The target was an Xre/MbcA/ParS-like antitoxin toxin-binding domain-containing protein from Pseudomonadota.

Target sequence: MTSNEDITSLTALVQRMVDESGNPQGFDARAWLDHWLVSAVPALGGRRPLDVLKEPAGLDLLRGVLLNAQSGTFS

Starting antibody Fv, with heavy (HC) and light (LC) chains each numbered sequentially: VH: EVQLAESGGGLVQPGGSLRLSCAASGFTLSKFGMHWVRQVTGNGLEWVSTILGDGTTHYSDSVKGRFTVSRENAKNALFLQINGLRAGDTAVYYCARTSLFLGFGFDLWGRGTLVTVSS VL: DIQMTQSPSSLSASLGDRVTITCRASQTIRDDLNWYQQKPGKAPKLLIYGASNPEIGVPSRFSGSGSGTDFTLTISSLQPEDFATYYCQQAYDLTGFTFGQGTRLEIK

Predicted structure:
Amino acid sequence: MTSNEDITSLTALVQRMVDESGNPQGFDARAWLDHWLVSAVPALGGRRPLDVLKEPAGLDLLRGVLLNAQSGTFS
Amino acid sequence: EVQLAESGGGLVQPGGSLRLSCAASGFTLSKFGMHWVRQVTGNGLEWVSTILGDGTTHYSDSVKGRFTVSRENAKNALFLQINGLRAGDTAVYYCARTSLFLGFGFDLWGRGTLVTVSS
Amino acid sequence: DIQMTQSPSSLSASLGDRVTITCRASQTIRDDLNWYQQKPGKAPKLLIYGASNPEIGVPSRFSGSGSGTDFTLTISSLQPEDFATYYCQQAYDLTGFTFGQGTRLEIK
């Protein structure tokens, strides 16, 4: 089961990335994250981030995926 | 305030070269995918090239081998070296930024810089 | 490359009209479709992302729908500031973005 701390940490990351874009007004980082967590993500082999979060080091992997996706970097 | 500003356009003869610049302010350019998009007067938008955060580049077939996109992180600036120019390269050139959170849409554009290739 | 075909190429309409512009992809792009508005002499502006999500500040009369290969942009009641050219863009293949050829919306 995903801990509330992990969700809070990922929400904060999304919010920081939006703040760094300079256009944070009106963006709901938690709502965006909730949708992303249940989406099939190509960088995860089509897995849902929510399932990856259950794995050891899953939080760190998801943080990396979000940061790389913003810059457009793919493995 | 978040902005992109292109410069370096001008009049050039066929076979000539120009170096286009795009200055970014209010955000760190290397944290985003950055793009060049051009538009011939009265015509549609054409994606030209992309540079990613890790320095990986992509080009449309129409410009491969003639154009080189680059980034200078210390200047927070994007560049496009455009060589071997042809009449078909006459266009307004925009730089643009990708937004992950907006469907990988280009959420920020410069005003564009005009490149005219005389024939 | 994934080709994007817009229809119609141009459209004349009156204030208050309901306007529909379509975009077709040459292969499925799921819902990875964005719409842009461009006024003369200006850069394009992101309007709708992910097929149906309006950008912040976009009037509620703008809506997008569709998935797979067929997409629609709708303006429910046309206003003077909506006369512009509209472009769709696939964001499914992030190594080779492709725009539709555009739809010019003109006053009747």

Every structure and binding outcome here was a prediction, with no laboratory measurement behind it.

## Trial 1: HC F101→Y

We begin in CDR-H3, where HC F101 rested against target V14, M17, V18, F27 and W32. Under HC F101→Y, the interface was predicted to become weaker. The variant could not be placed on the target with confidence. Tyrosine adds only a hydroxyl, but those five neighbors make a greasy pocket, where a polar group would probably lose its water and gain little in return.

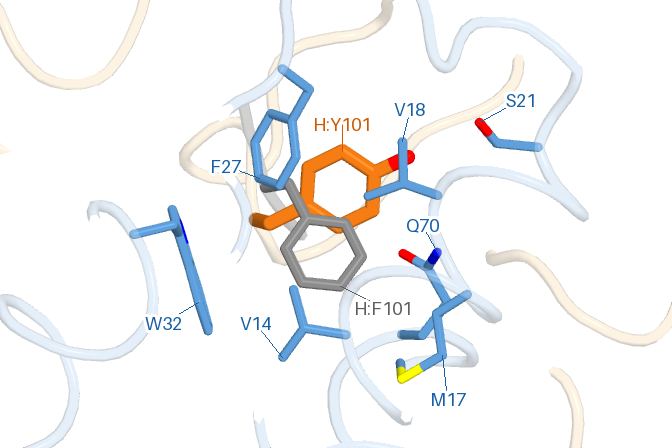
HC F101→Y overlaid on the parent's pose near target V14, M17, V18, F27 and W32, with the old side chain gray, the new one orange and target residues blue. In every panel, a dashed line is a polar contact in that particular model; only those that persist from model to model count as bonds in the text.

## Trial 2: HC F101→M

The next swap put methionine into that same pocket. Carrying HC F101→M, the binder formed a far weaker predicted interaction than the parent, which was still the starting design. Again, no reliable pose emerged. Methionine is hydrophobic, so oiliness alone seemed insufficient, and the pocket probably favored a flat, rigid ring.

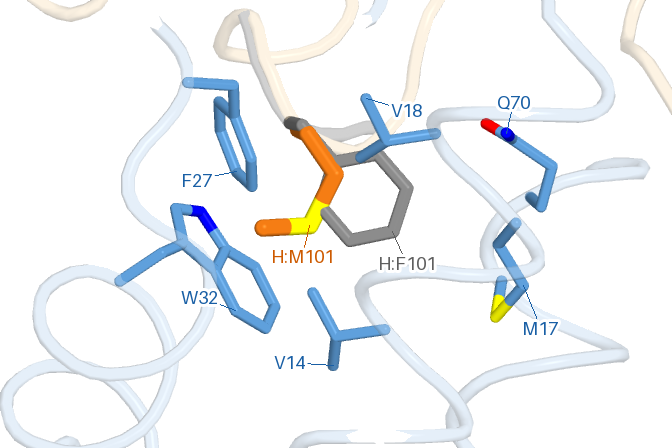
HC F101→M overlaid on the parent's pose, beside target V14, M17, V18, F27 and W32.

## Trial 3: HC F32→W/L52→G/S99→L

HC F32 in CDR-H1 lay against target S21 and Q70, HC L52 in CDR-H2 touched target G72, and HC S99 in CDR-H3 had no stable partner. Given these three swaps, the variant was expected to fall far short of the parent. Its position on the target was uncertain. Tryptophan may have crowded the interface, or glycine loosened its loop, but we cannot single out a cause.

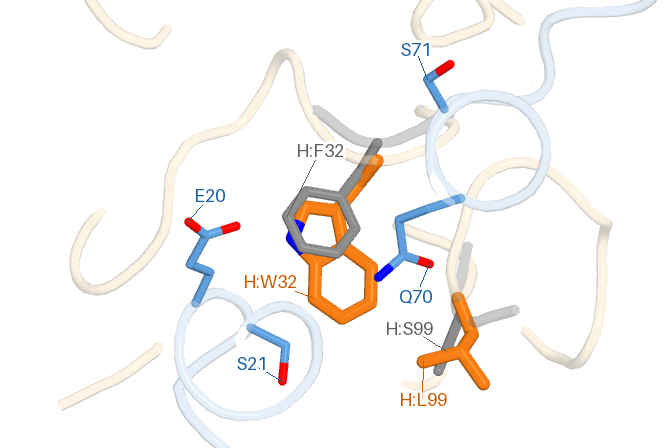
HC F32→W/S99→L overlaid on the parent's pose, with target E20, S21, Q70 and S71.

## Trial 4: HC S99→N

Now HC S99, which made no lasting contact, was changed alone. Given HC S99→N, the model expected improved binding, and this variant became the parent. The asparagine just grazed target S21 and Q70. A slightly longer polar side chain plausibly suited those polar neighbors, although such light contact explained the gain only in part.

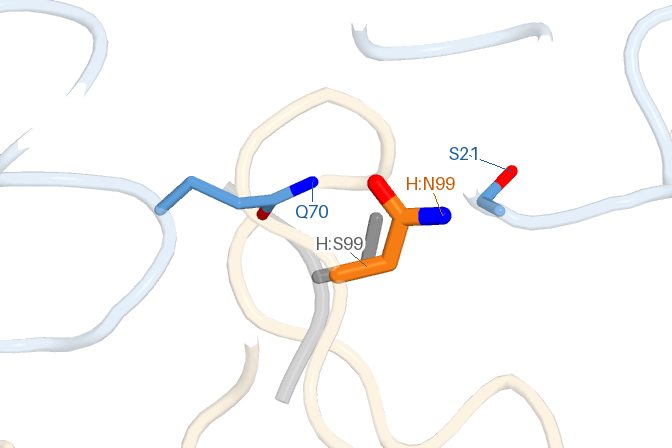
HC S99→N beside target S21 and Q70.

## Trial 5: HC G53→N

In CDR-H2, HC G53 made a backbone-to-backbone hydrogen bond with target S71. For the HC G53→N variant, the predicted verdict was a severely impaired binder. It had no dependable pose. Glycine permits close approaches and unusual backbone angles, and adding a side chain may have spoiled the geometry of that bond.

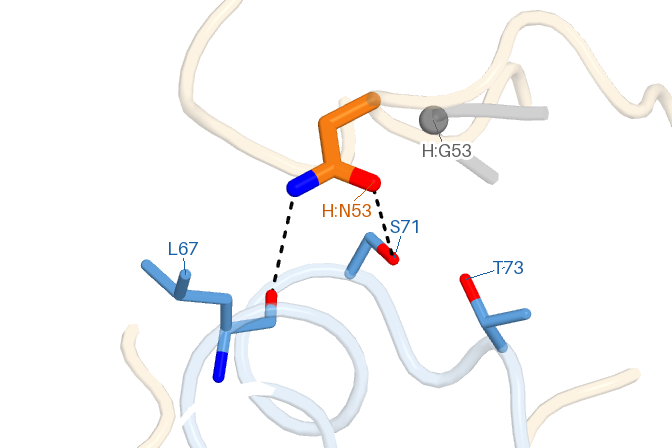
HC G53→N with target L67, S71 and T73.

## Trial 6: HC G33→A

Here was another glycine, this one in CDR-H1, only brushing target Q70 and S71 in the parent. HC G33→A versus the parent came out about equivalent in predicted binding, and the parent stayed. The alanine made a backbone-to-backbone hydrogen bond with target Q70, as glycine had in the starting design. There was apparently room for a methyl group, but little reward for it.

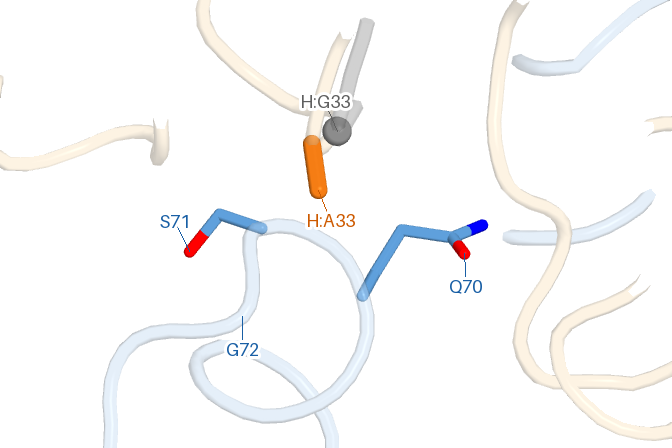
HC G33→A next to target Q70, S71 and G72.

## Trial 7: HC S30→L/G53→Y/N99→L

HC S30 in CDR-H1 skimmed target S71, HC G53 hydrogen-bonded to that residue's backbone, and HC N99 lightly met target S21 and Q70. Under these swaps, the modelled interface became much weaker. No trustworthy pose was found. Losing HC G53 was a reasonable suspect after trial 5, though either new leucine could also have sat badly against this polar surface.

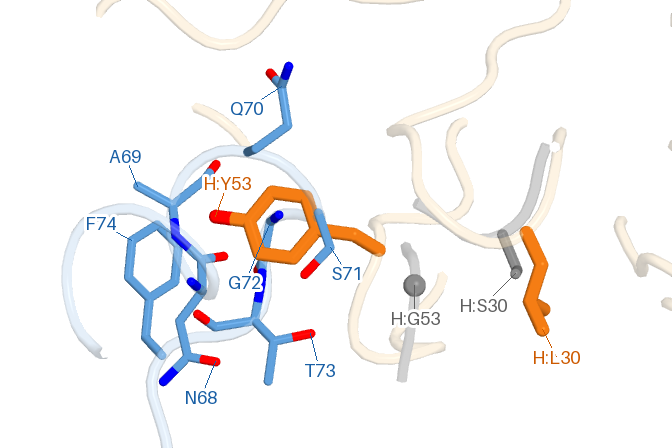
HC S30→L/G53→Y overlaid on the parent's pose, along target N68 to F74.

## Trial 8: HC L100→S/F101→A and LC I56→V

HC L100 packed against target W32, A69 and Q70, with a backbone hydrogen bond to the last. HC F101 filled its pocket, and LC I56 in CDR-L2 touched target G26. Carrying three smaller side chains, the binder had a far weaker computed interaction than the parent. Its placement was unresolved. Stripping hydrophobic bulk from the tip of CDR-H3 probably mattered most, although the swaps were not separated.

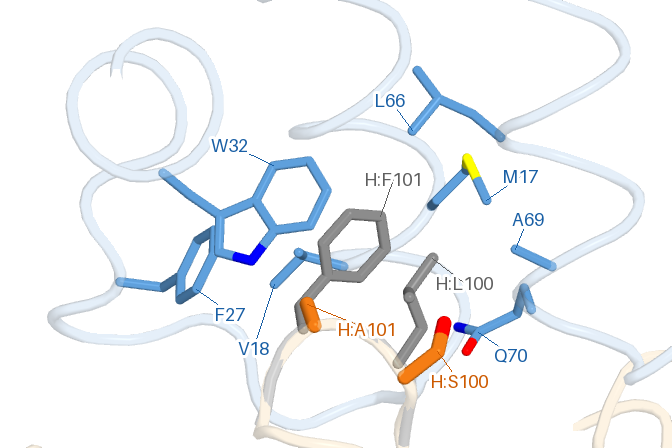
HC L100→S/F101→A overlaid on the parent's pose, with target M17, V18, F27, W32, A69 and Q70.

## Trial 9: HC F101→Y

Tyrosine came up again, now in the parent containing HC N99, where HC F101 had the same five target neighbors. Given this swap, the variant was expected to fall well short of the parent, by a large margin this time. Once more the pose was uncertain. Seeing a loss in two backgrounds strengthened the inference that this pocket disfavored a hydroxyl.

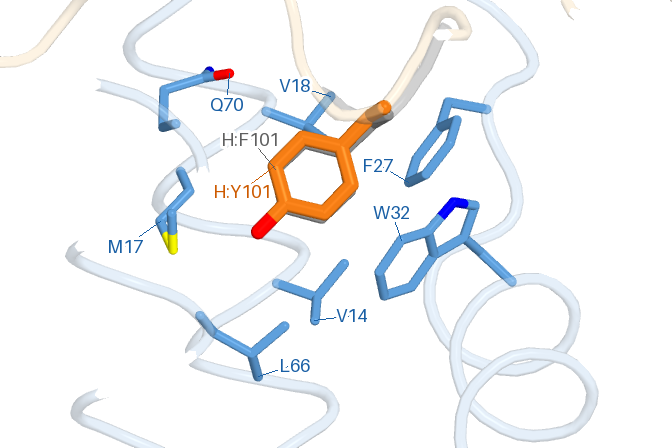
HC F101→Y among target V14, M17, V18, F27, W32, L66 and Q70.

## Trial 10: HC G33→A/L102→R/G105→A

HC G33 grazed target Q70 and S71, while HC L102 and G105 in CDR-H3 had no consistent contacts. Given this trio, the model expected improved binding, and all three were carried forward.

HC R102 hydrogen-bonded to the backbone of target N23, the sort of exposed loop that arginine's long reach suits. HC A33 still touched only lightly, and HC A105 stayed out of contact. Since HC G33→A alone had been neutral, the new bond or a stiffer CDR-H3 might explain the gain, but neither was isolated.

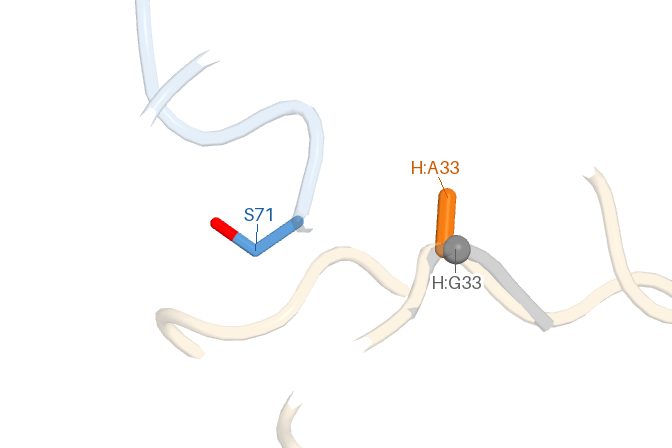
HC G33→A beside target S71.

## Trial 11: HC R97→H

At the base of CDR-H3, HC R97 leaned on target S21 and hydrogen-bonded to its backbone. The predicted verdict on HC R97→H was a greatly impaired binder. Histidine made only glancing contact with target S21, and the bond was gone. Shorter and usually uncharged, it probably could not reach the carbonyl that arginine had engaged.

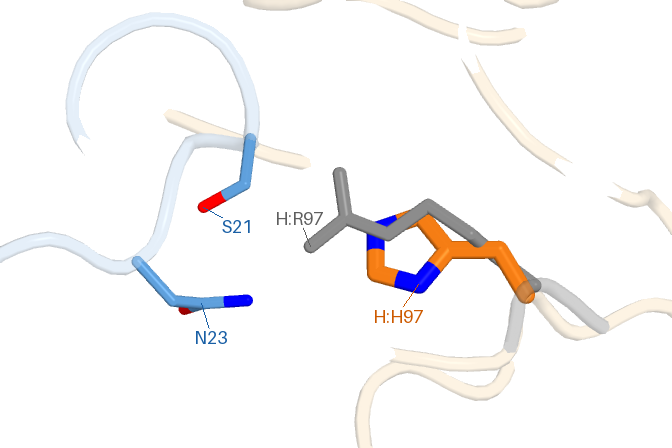
HC R97→H near target S21 and N23.

## Trial 12: HC L29→F

HC L29 sat in CDR-H1 with no steady hold on the target. Against the parent, HC L29→F was predicted to bind more strongly, so it became the new parent.

The phenylalanine made no steady contact either, so look at its neighbors. HC F27 now packed against target S21, and HC T28 met target E20 through both packing and a backbone-to-backbone hydrogen bond. Meanwhile, LC I56 lost target Q25. The larger residue probably reshaped CDR-H1 from within, presenting it better to the end of that target helix.

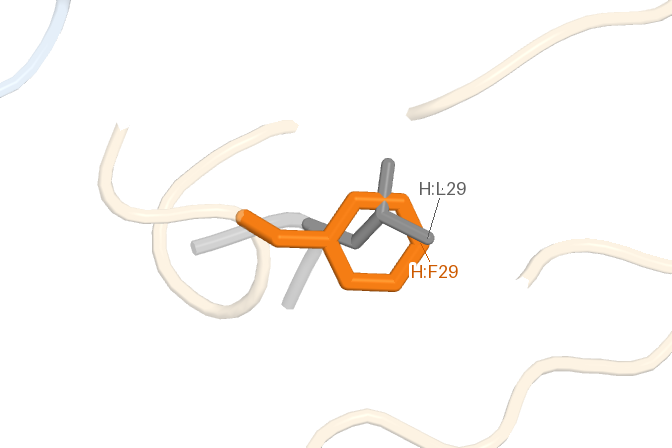
HC L29→F, with no target residue close enough to be drawn.

## Trial 13: LC D31→L

Over in CDR-L1, LC D31 had no regular partner on the target. Under LC D31→L, the interface was predicted to become weaker. Leucine found no partner either, so the contacts did not explain the loss. Replacing a charge with an exposed greasy group may have been unfavorable.

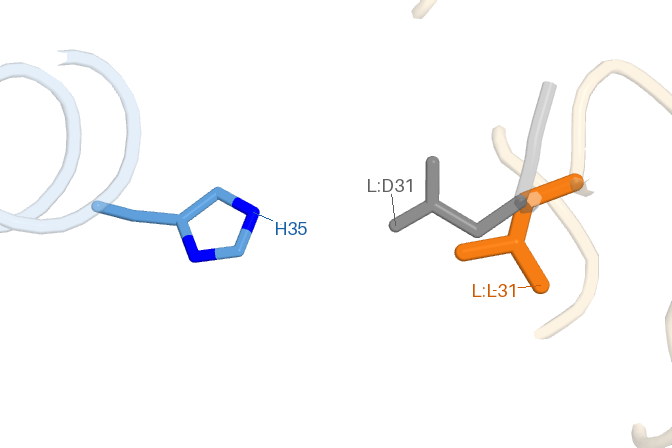
LC D31→L with target H35.

## Trial 14: HC F27→R/F104→Y and LC R30→N

HC F27 rested on target S21, HC F104 in CDR-H3 on target A69, and LC R30 in CDR-L1 brushed target P42. Carrying these swaps, the binder made a weaker predicted interaction than the parent.

HC Y104 hydrogen-bonded to the backbones of target A69 and T73, HC R102 regained a bond to target N23 that had lapsed, and LC I56 recovered target Q25. But HC R27 and LC N30 made no stable contacts. HC V2 also lost target G22, while HC T28's backbone bond and HC F32's packing with target E20 disappeared. Disruption around CDR-H1 may have outweighed the new bonds.

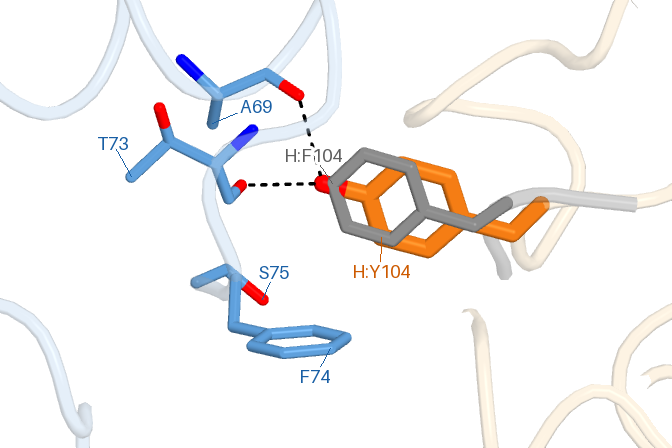
HC F104→Y with target A69, T73, F74 and S75.

## Trial 15: LC G96→S

LC G96 in CDR-L3 had no persistent target contact. Given LC G96→S, the variant was expected to roughly equal the parent, which was retained. Serine also stayed clear of the target, consistent with a position that tolerated a small side chain without using it.

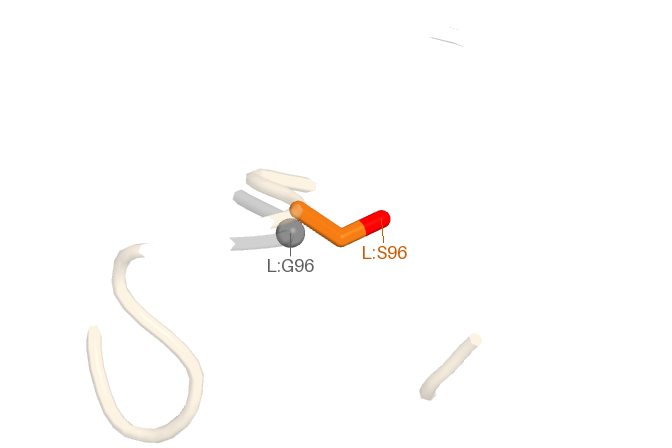
LC G96→S, with no target residue near enough to show.

## Trial 16: HC F27→I/F101→Y/R102→K

HC F27 packed against target S21, HC F101 occupied the hydrophobic pocket, and HC R102 lightly touched target N23 and F27. Given these three swaps, the model expected sharply diminished binding. The complex had no reliable arrangement. Tyrosine at HC 101 was the likeliest cause, given its two earlier showings, although the other swaps may have contributed.

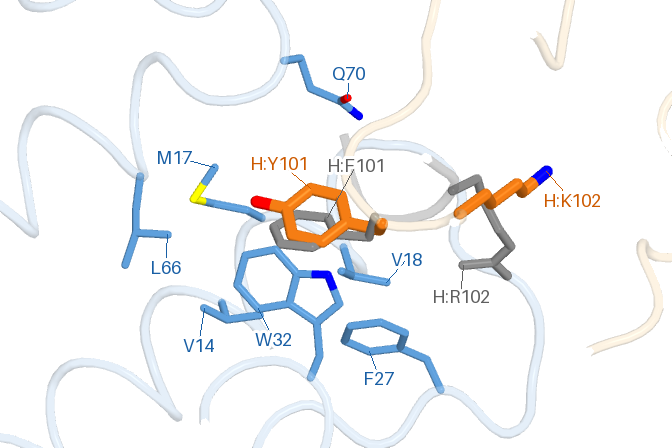
HC F101→Y/R102→K with target V14, M17, V18, F27 and W32.

## Trial 17: HC L52→S and LC P54→L/G96→S

HC L52 lay against target G72, while LC P54 in CDR-L2 and LC G96 had no steady contacts. The predicted verdict on this combination was an improved binder, and all three swaps were kept.

HC S52 still packed against target G72, and neither LC swap added a direct contact. Elsewhere, HC A33 formed a backbone-to-backbone hydrogen bond with target Q70, and LC L94 packed against target F74. Perhaps the smaller serine let that stretch settle closer. LC G96→S alone had been neutral, but we cannot divide the credit further.

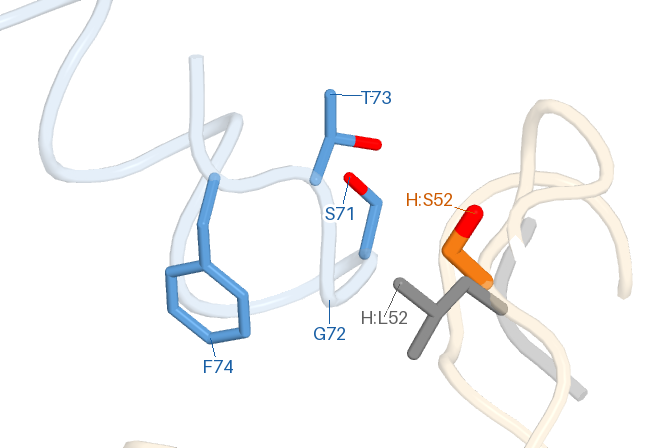
HC L52→S beside target S71, G72, T73 and F74.

## What the predictions favored

The design from trial 17 was the best overall, with a confidently modelled interface and far stronger predicted binding than the start. It carried HC L29→F/G33→A/L52→S/S99→N/L102→R/G105→A and LC P54→L/G96→S.

Final sequence: VH: EVQLAESGGGLVQPGGSLRLSCAASGFTFSKFAMHWVRQVTGNGLEWVSTISGDGTTHYSDSVKGRFTVSRENAKNALFLQINGLRAGDTAVYYCARTNLFRGFAFDLWGRGTLVTVSS VL: DIQMTQSPSSLSASLGDRVTITCRASQTIRDDLNWYQQKPGKAPKLLIYGASNLEIGVPSRFSGSGSGTDFTLTISSLQPEDFATYYCQQAYDLTSFTFGQGTRLEIK

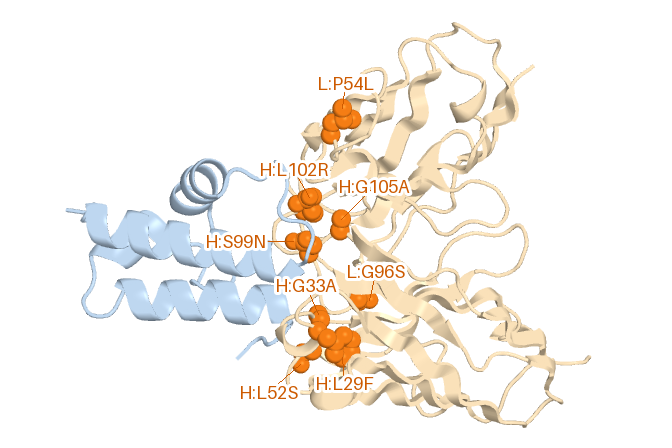
The whole final complex, with the target pale blue, the binder pale orange and side chains that differ from the start as orange spheres.

So what did this target want? Above all, the predictions favored phenylalanine at HC 101, in the pocket of target V14, M17, V18, F27 and W32, with hydrophobic HC L100 alongside.

Around that anchor, they favored a close fit to the target's backbone. Along target Q70 to G72, that meant glycine at HC 53, glycine or alanine at HC 33, and a modest polar asparagine at HC 99, with serine accepted at HC 52. At target E20 and S21, they favored the reach of HC R97 and a CDR-H1 apparently braced by HC F29, with HC F27 packing and HC K31 keeping its salt bridge to target E20.

The things to avoid, by these predictions, were a hydroxyl or a flexible chain at HC 101, added bulk at HC 53, histidine at HC 97 and leucine at LC 31. Extra hydrogen bonds were no guarantee of better predicted binding when contacts around CDR-H1 were lost along the way.